Q: How can a nanobody grip a surface where acidic side chains, which favor water, lie beside hydrophobic ones, which favor burial? The target is an addiction module antidote protein from Sphingomonas, possibly a single domain of it.

Target sequence: MAIPTTPFDAAKYLTDAESQLELLNEALDTKSAPVVVHAIRTIVRARGIAEPTTKLDIDPTALSEVVAEGPDPTIAATLAVLHGLGFELQARIKSKAT

Starting nanobody: QVQLVESGGGLVQAGGSLRLSCAASRRSSSIVIMAWFRQAPGKEREFVAKIFKRSGSTTYGDSVKGRFTISRDKGKNTVYLQMDSLKPEDTAVYYCAAIAFTPRGRRVTIEIYWGQGTQVTVSS

Predicted complex (target, then binder):
Amino acid sequence: MAIPTTPFDAAKYLTDAESQLELLNEALDTKSAPVVVHAIRTIVRARGIAEPTTKLDIDPTALSEVVAEGPDPTIAATLAVLHGLGFELQARIKSKAT
Amino acid sequence: QVQLVESGGGLVQAGGSLRLSCAASRRSSSIVIMAWFRQAPGKEREFVAKIFKRSGSTTYGDSVKGRFTISRDKGKNTVYLQMDSLKPEDTAVYYCAAIAFTPRGRRVTIEIYWGQGTQVTVSS
């Protein structure tokens, strides 16, 4: 049910949507699947802290895949969890490095 | 890791102003949000203001909105809290905080880091 936290865990300070969006976008900018997955897990925990009695509207199989330790989740599970958290992804053309 | 050093606290008369600074130094961490919190004696730590690294947007606690302004140096990890129209109720230890991605071997964690705090005392 609740995910154990560490002494420096930030989730309880990320309970608002704007902070969660900022965290997700910064994670996506790293282009690292482990970082993105960890950000999503942190957002899920933050939602549980903010609204402990509210069920997330997320397919339980997708959620379990994303929060479980182990291999990176599928894109399908990741997108399902993001949608249930109220996020949408959009692609942008990559900027040229100068 | 992120280290935070606050400065600029002190004693000021009601109606006065102070400017707090927080210098962040980091190794391998990527800061996402910088914030100010405060804690008065016998009270829980209270959110004051935060600034988002990516968007530059700011948000404020209701008790300080319109009186306090958070800002940052362009291109640096230093944030400021300009505190105007100070009231005795603003008396507290003010803490700088940073939320960052921190690599830990092959894993990345999301952690909050705190400064040691700086005392602000507003006399009536």
């Amino acid at each position: 049910m609740a995910i154990p936290t560490t002494p420096f865990d930030a989730a309880k300070y990320l309970t608002d949507a704007e902070s969660q969006l900022e965290l997700l976008n910064e994670a996506l900018d790293t282009k690292s699947a482990p970082v993105v997955v960890h950000a999503i897990r942190t957002i899920v925990r933050a939602r549980g802290i903010a609204e402990p009695t509210t069920k997330l509207d997320i397919d339980p199989t997708a959620l379990s895949e994303v929060v479980a330790e182990g291999p990176d989740p599928t894109i399908a599970a990741t997108l399902a969890v993001l949608h249930g958290l109220g996020f949408e992804l959009q692609a942008r053309i990559k900027s040229k490095a100068t | 890791q992120v280290q935070l050093v606050e400065s600029g606290g002190g004693l000021v008369q009601a109606g006065g102003s102070l400017r707090l600074s927080c210098a962040a130094s980091r190794r391998s961490s990527s800061i996402v949000i910088m914030a100010w919190f405060r804690q008065a004696p016998g009270k829980e730590r209270e959110f004051v203001a935060k600034i988002f690294k990516r968007s530059g947007s700011t948000t404020y606690g209701d008790s300080v909105k319109g009186r306090f302004t958070i800002s940052r140096d362009k291109g640096k990890n230093t944030v400021y809290l300009q505190m105007d129209s100070l009231k005795p109720e603003d008396t507290a230890v003010y803490y700088c905080a940073a939320i960052a991605f921190t690599p830990r071997g092959r894993r990345v964690t999301i952690e909050i880091y705190w400064g040691q705090g700086t005392q602000v005392t507003v006399s009536s």

A: It needs polar partners and nonpolar packing, each in a suitable place. The structures here are computed, and each mutant's effect is inferred from those predictions, not measured. Numbering runs sequentially along each chain and follows no antibody scheme.

Q: What does F52W/R54T do in the binder's CDR2?

A: It is predicted to impair binding and is dropped. Binder F52 rests against target E18, S19 and E22, and tryptophan trades E18 for L23. Binder R54 has a salt bridge to target D29, a backbone hydrogen bond with E22 and contact with N25, whereas threonine only hydrogen-bonds to E26. Losing the salt bridge may matter, but neither substitution is isolated.

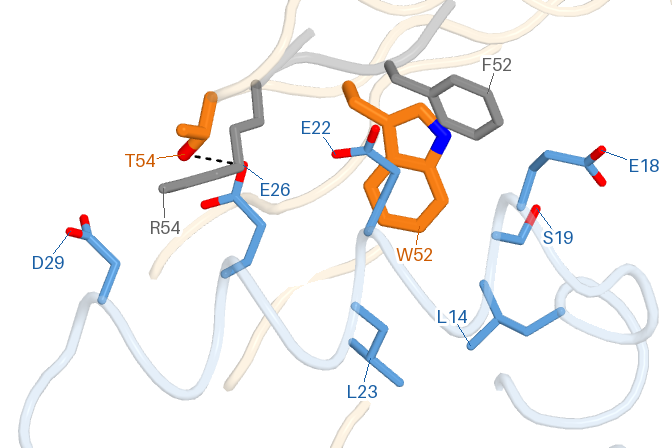
F52W/R54T, with old side chains in gray, new ones in orange, and target residues including E18, E22 and D29 in blue. Throughout, dashed lines are the polar contacts of just the one model drawn; the text follows the consensus of the predictions, so the two can differ.

Q: And S55Y/I99P, in CDR2 and CDR3?

A: This pair is predicted to be very harmful and is discarded. Binder S55 only grazes target E22, while I99 nestles against target A10, Y13 and L14. The mutant cannot be placed reliably, so its contacts are unknown. Proline might disrupt that hydrophobic packing or distort the loop, though the bulky tyrosine could also contribute.

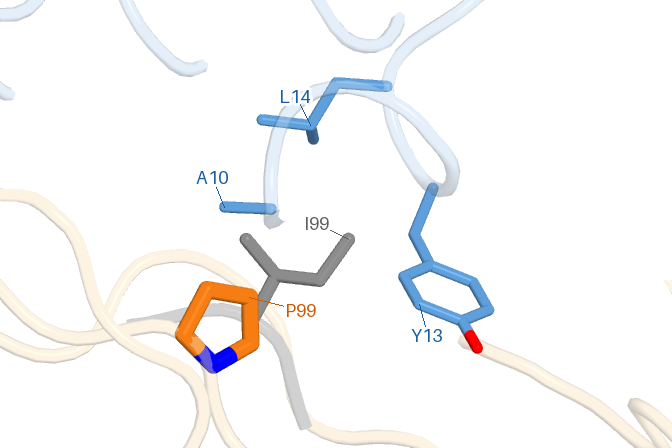
I99P, with target A10, Y13 and L14.

Q: What about F101K/I110T in CDR3?

A: It is predicted to improve binding and becomes the best design so far. Binder F101 covers target L23, E26, A27, V35 and A39; lysine touches just E26 and hydrogen-bonds to its backbone. Binder T110 keeps isoleucine's contact with target L23 and backbone hydrogen bond with H38, but gives up packing against H38, A39 and T42. Binder T109 now meets H38. With so much packing lost, the contacts do not readily explain the gain.

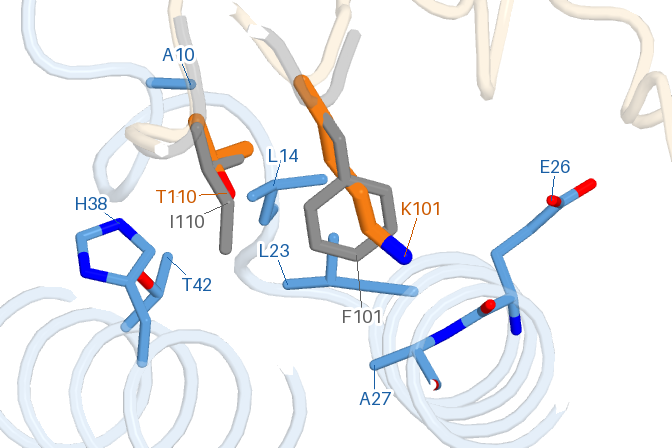
F101K/I110T, with target residues including L23, E26 and H38.

Q: How does R54K fare?

A: Predicted binding is about the same, so arginine stays. Lysine, also positive, preserves the salt bridge to target D29 and the backbone hydrogen bond with E22, which probably makes it an adequate substitute.

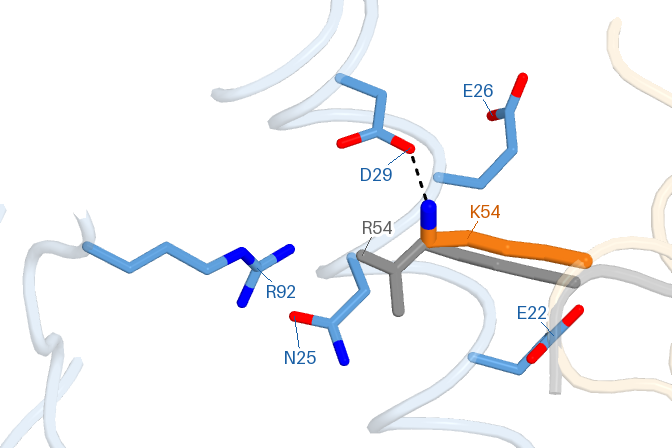
R54K, with target E22, N25, E26, D29 and R92.

Q: What happens with I33S/R107L, in CDR1 and CDR3?

A: It is predicted to be harmful and is set aside. Binder position 33 loses its contact with target S19, and position 107 leaves target I3 to brush E69. Binder V32, F52 and K53 also lose contacts with target E22 or E18, suggesting a looser fit along that helix.

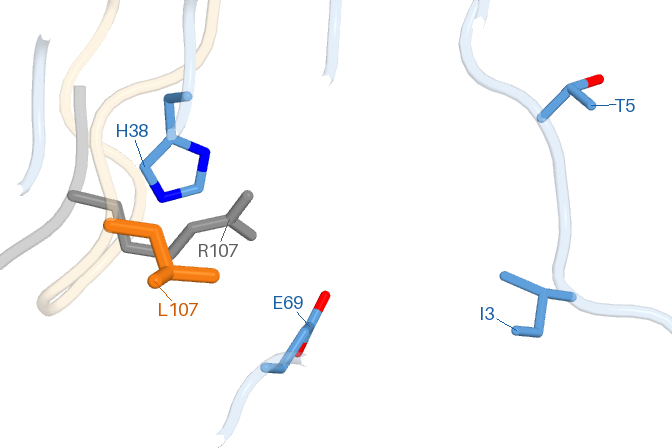
R107L, with target I3, T5, H38 and E69.

Q: And V108T in CDR3?

A: It is predicted to be harmless but no help, so valine remains. The more polar threonine loses packing against target V35 yet retains the backbone hydrogen bond with H38, while binder T110 gains contact with target T42.

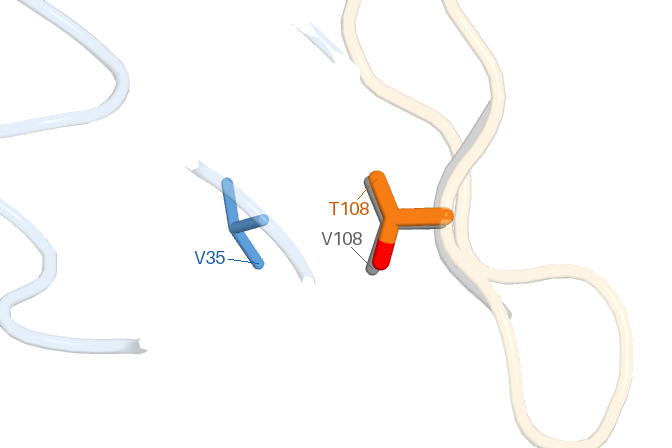
V108T, with target V35.

Q: What does R107Y/E111F do in the same loop?

A: The pair is predicted to impair binding severely and is dropped. Binder position 107 loses target I3. Binder E111 only skims the target, whereas phenylalanine lies against target T5, T6 and P7, and binder Y113 reaches T5. However, binder T110 loses its backbone hydrogen bond with target H38, so the added packing may come at the cost of shifting CDR3.

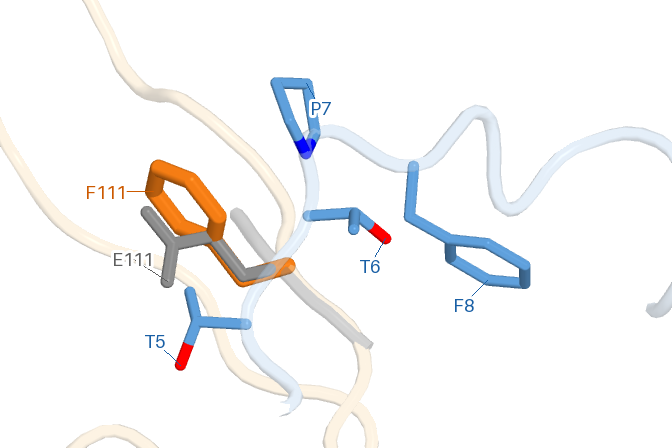
E111F, with the old binder laid onto the new pose beside target T5, T6, P7 and F8.

Q: What about K101I?

A: This substitution is predicted to be helpful and is carried forward. Isoleucine gives up lysine's hydrogen bond to target E26, but still touches that residue and adds L23 and V35. A branched nonpolar side chain plausibly suits these hydrophobic neighbors. Binder V108 gains packing against target P34, and V108 and T110 replace T109 against target H38.

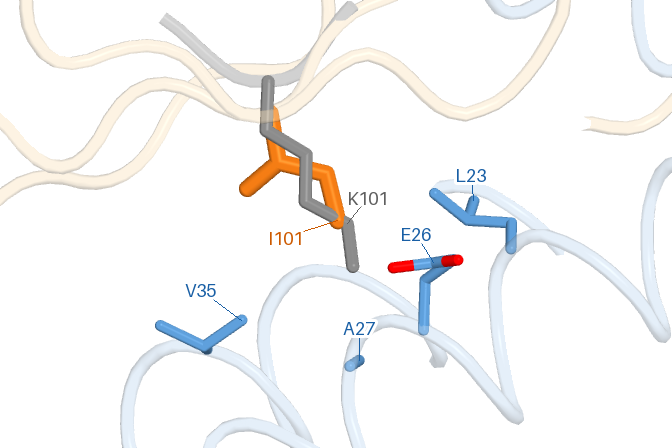
K101I, with target L23, E26, A27 and V35.

Q: How does S30R/F52L fare, in CDR1 and CDR2?

A: Binding is predicted to improve, making this the best design so far. Binder S30 has no lasting contact, but arginine forms salt bridges with target E26 and D29 and touches T30. Binder L52 keeps phenylalanine's target partners, E18, S19 and E22. Binder R54 adds a salt bridge to target E26, and S57 a hydrogen bond to target E18. Charge pairing is a likely reason, though neither substitution can be credited alone.

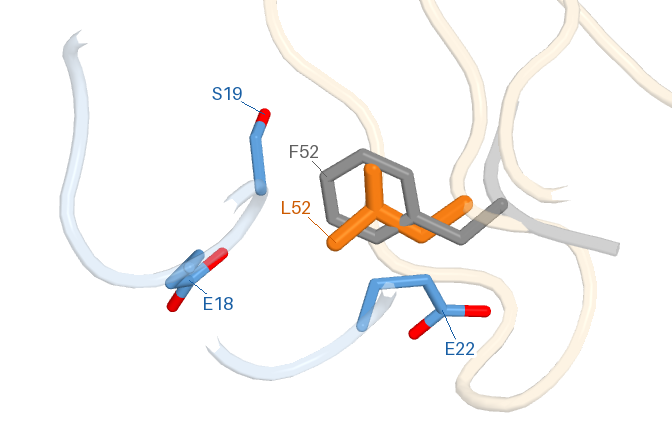
F52L, with target E18, S19 and E22.

Q: And V108I?

A: The prediction hardly moves, and valine stays. Both side chains sit against target P34, V35 and H38 with the same backbone hydrogen bond, so the extra carbon seems to add little.

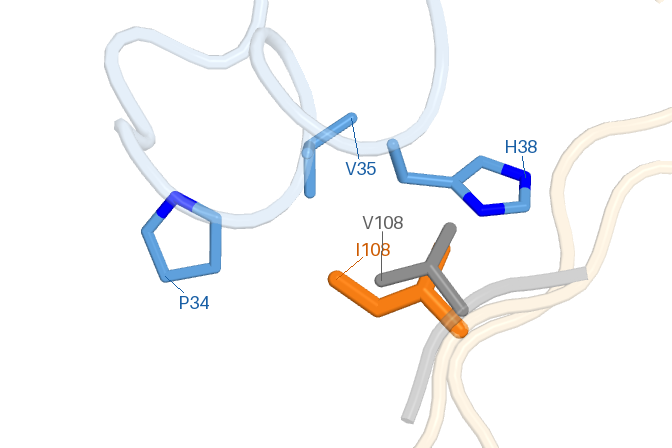
V108I, with target P34, V35 and H38.

Q: What comes of V32K/I101T, in CDR1 and CDR3?

A: This mutant is predicted to impair binding and is not kept. Binder position 32 retains target L23 and E26 but loses E22. Binder I101 fits against target L23, E26, A27 and V35, whereas threonine merely grazes L23 and H38. Binder R54 also loses its salt bridge to E26. Poorer hydrophobic coverage may contribute, but the substitutions' effects cannot be separated.

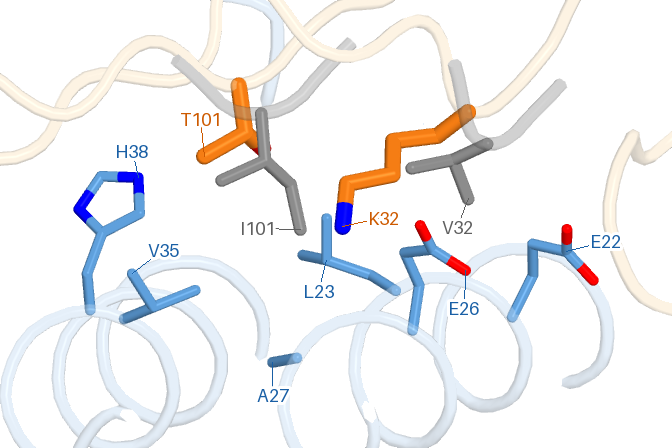
V32K/I101T, with target residues including E22, L23, E26 and V35.

Q: What about R107T/V108I?

A: Together they are predicted to be neutral, and neither is adopted. Binder position 107 has no stable contact before or after, and I108 reproduces valine's contacts with target P34, V35 and H38.

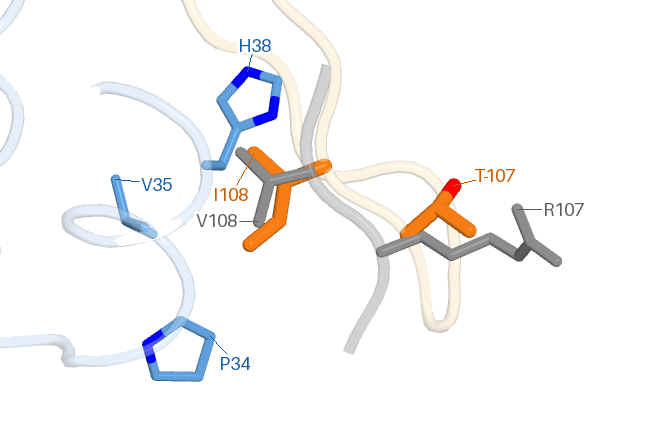
R107T/V108I, with target P34, V35 and H38.

Q: And R54D/E111P?

A: Predicted binding is essentially unchanged, so the best design so far stands. Binder D54 keeps the backbone hydrogen bond with target E22, but loses the salt bridges and puts negative charge near E22 and E26. Binder position 111 loses target P7 and F8, while framework R45 and F47 gain target F8 and Y13, respectively. The contacts do not clearly explain this tolerance, but positive charge at 54 appears dispensable here.

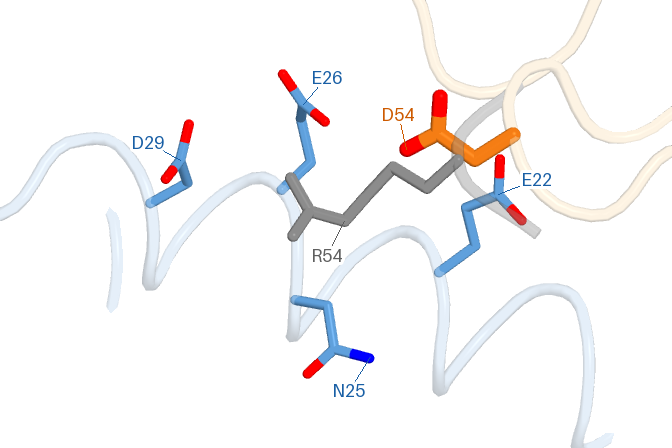
R54D, with target E22, N25, E26 and D29.

Q: What does S57G do in CDR2?

A: It is predicted to be harmless, without benefit, so serine remains. Glycine loses the hydrogen bond to target E18, and a new one from binder S55 to target E22 may compensate.

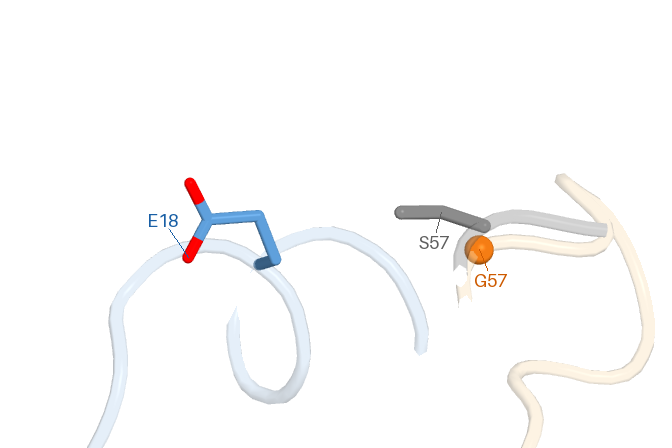
S57G, with target E18.

Q: How about P103Q in CDR3?

A: No real change in binding is predicted, and proline stays. Glutamine maintains the contact with target V35 and adds a hydrogen bond to target S32, which may do little more than replace one with water.

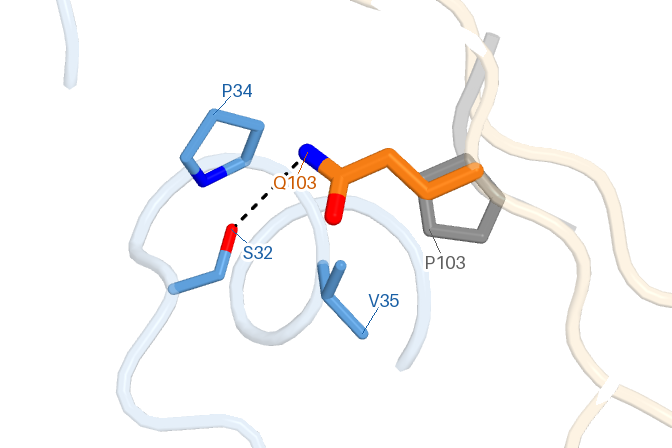
P103Q, with target S32, P34 and V35.

Q: And L52V/Y113N, in CDR2 and CDR3?

A: The pair is predicted to make little difference and is not adopted. Binder V52 still meets target E18, S19 and E22, while position 113 loses target P7. New framework contacts with target F8 and Y13 may offset that loss and others along the acidic helix.

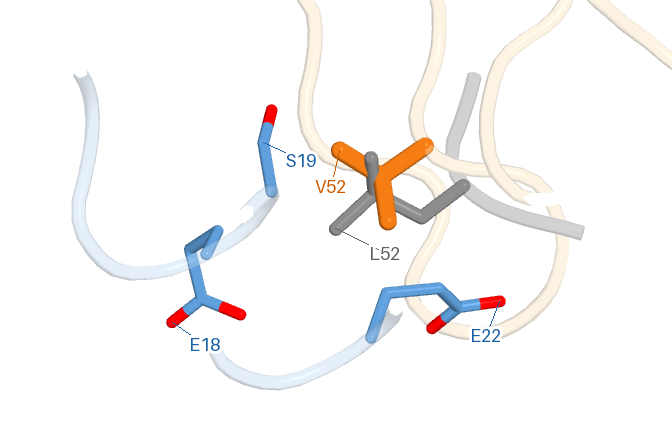
L52V, with target E18, S19 and E22.

Q: Which design is best overall?

A: The one carrying S30R/F52L/F101I/I110T, which is predicted to bind far better than the start and has a confidently modelled interface.

Its sequence: QVQLVESGGGLVQAGGSLRLSCAASRRSSRIVIMAWFRQAPGKEREFVAKILKRSGSTTYGDSVKGRFTISRDKGKNTVYLQMDSLKPEDTAVYYCAAIAITPRGRRVTTEIYWGQGTQVTVSS

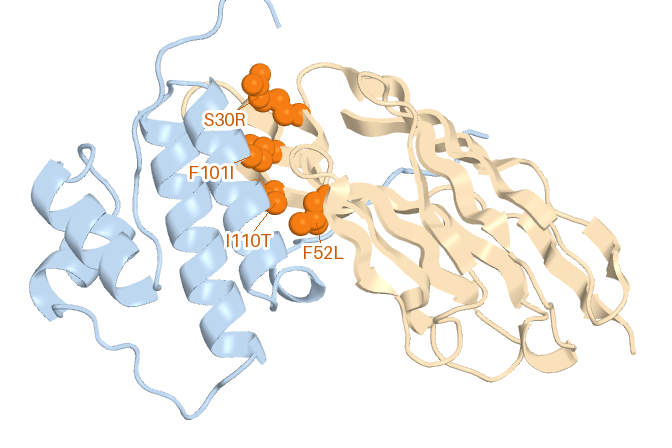
The whole final complex, with the target pale blue, the binder pale orange and the side chains of S30R/F52L/F101I/I110T as orange spheres.

Q: What does this target want from a binder?

A: Along the acidic helix, the predictions favor binder arginine at 30, facing target E26 and D29, together with leucine at 52, where valine also seems tolerated. Against target L23 and V35, they favor nonpolar isoleucine over lysine at binder 101. In the favored design, binder V32 and I33 also pack against the acidic helix, I99 covers target A10 and L14, and backbone hydrogen bonds link binder V108 and T110 to target H38, and binder I112 to target F8.

Binder positions 54, 57, 103 and 108 allow some variation. The predictions disfavor S55Y/I99P and R107Y/E111F most, followed by F52W/R54T, I33S/R107L and V32K/I101T. Although these are all pairs, they suggest avoiding proline or small polar residues at the binder's hydrophobic contacts 33, 99 and 101, and added bulk that costs a backbone hydrogen bond.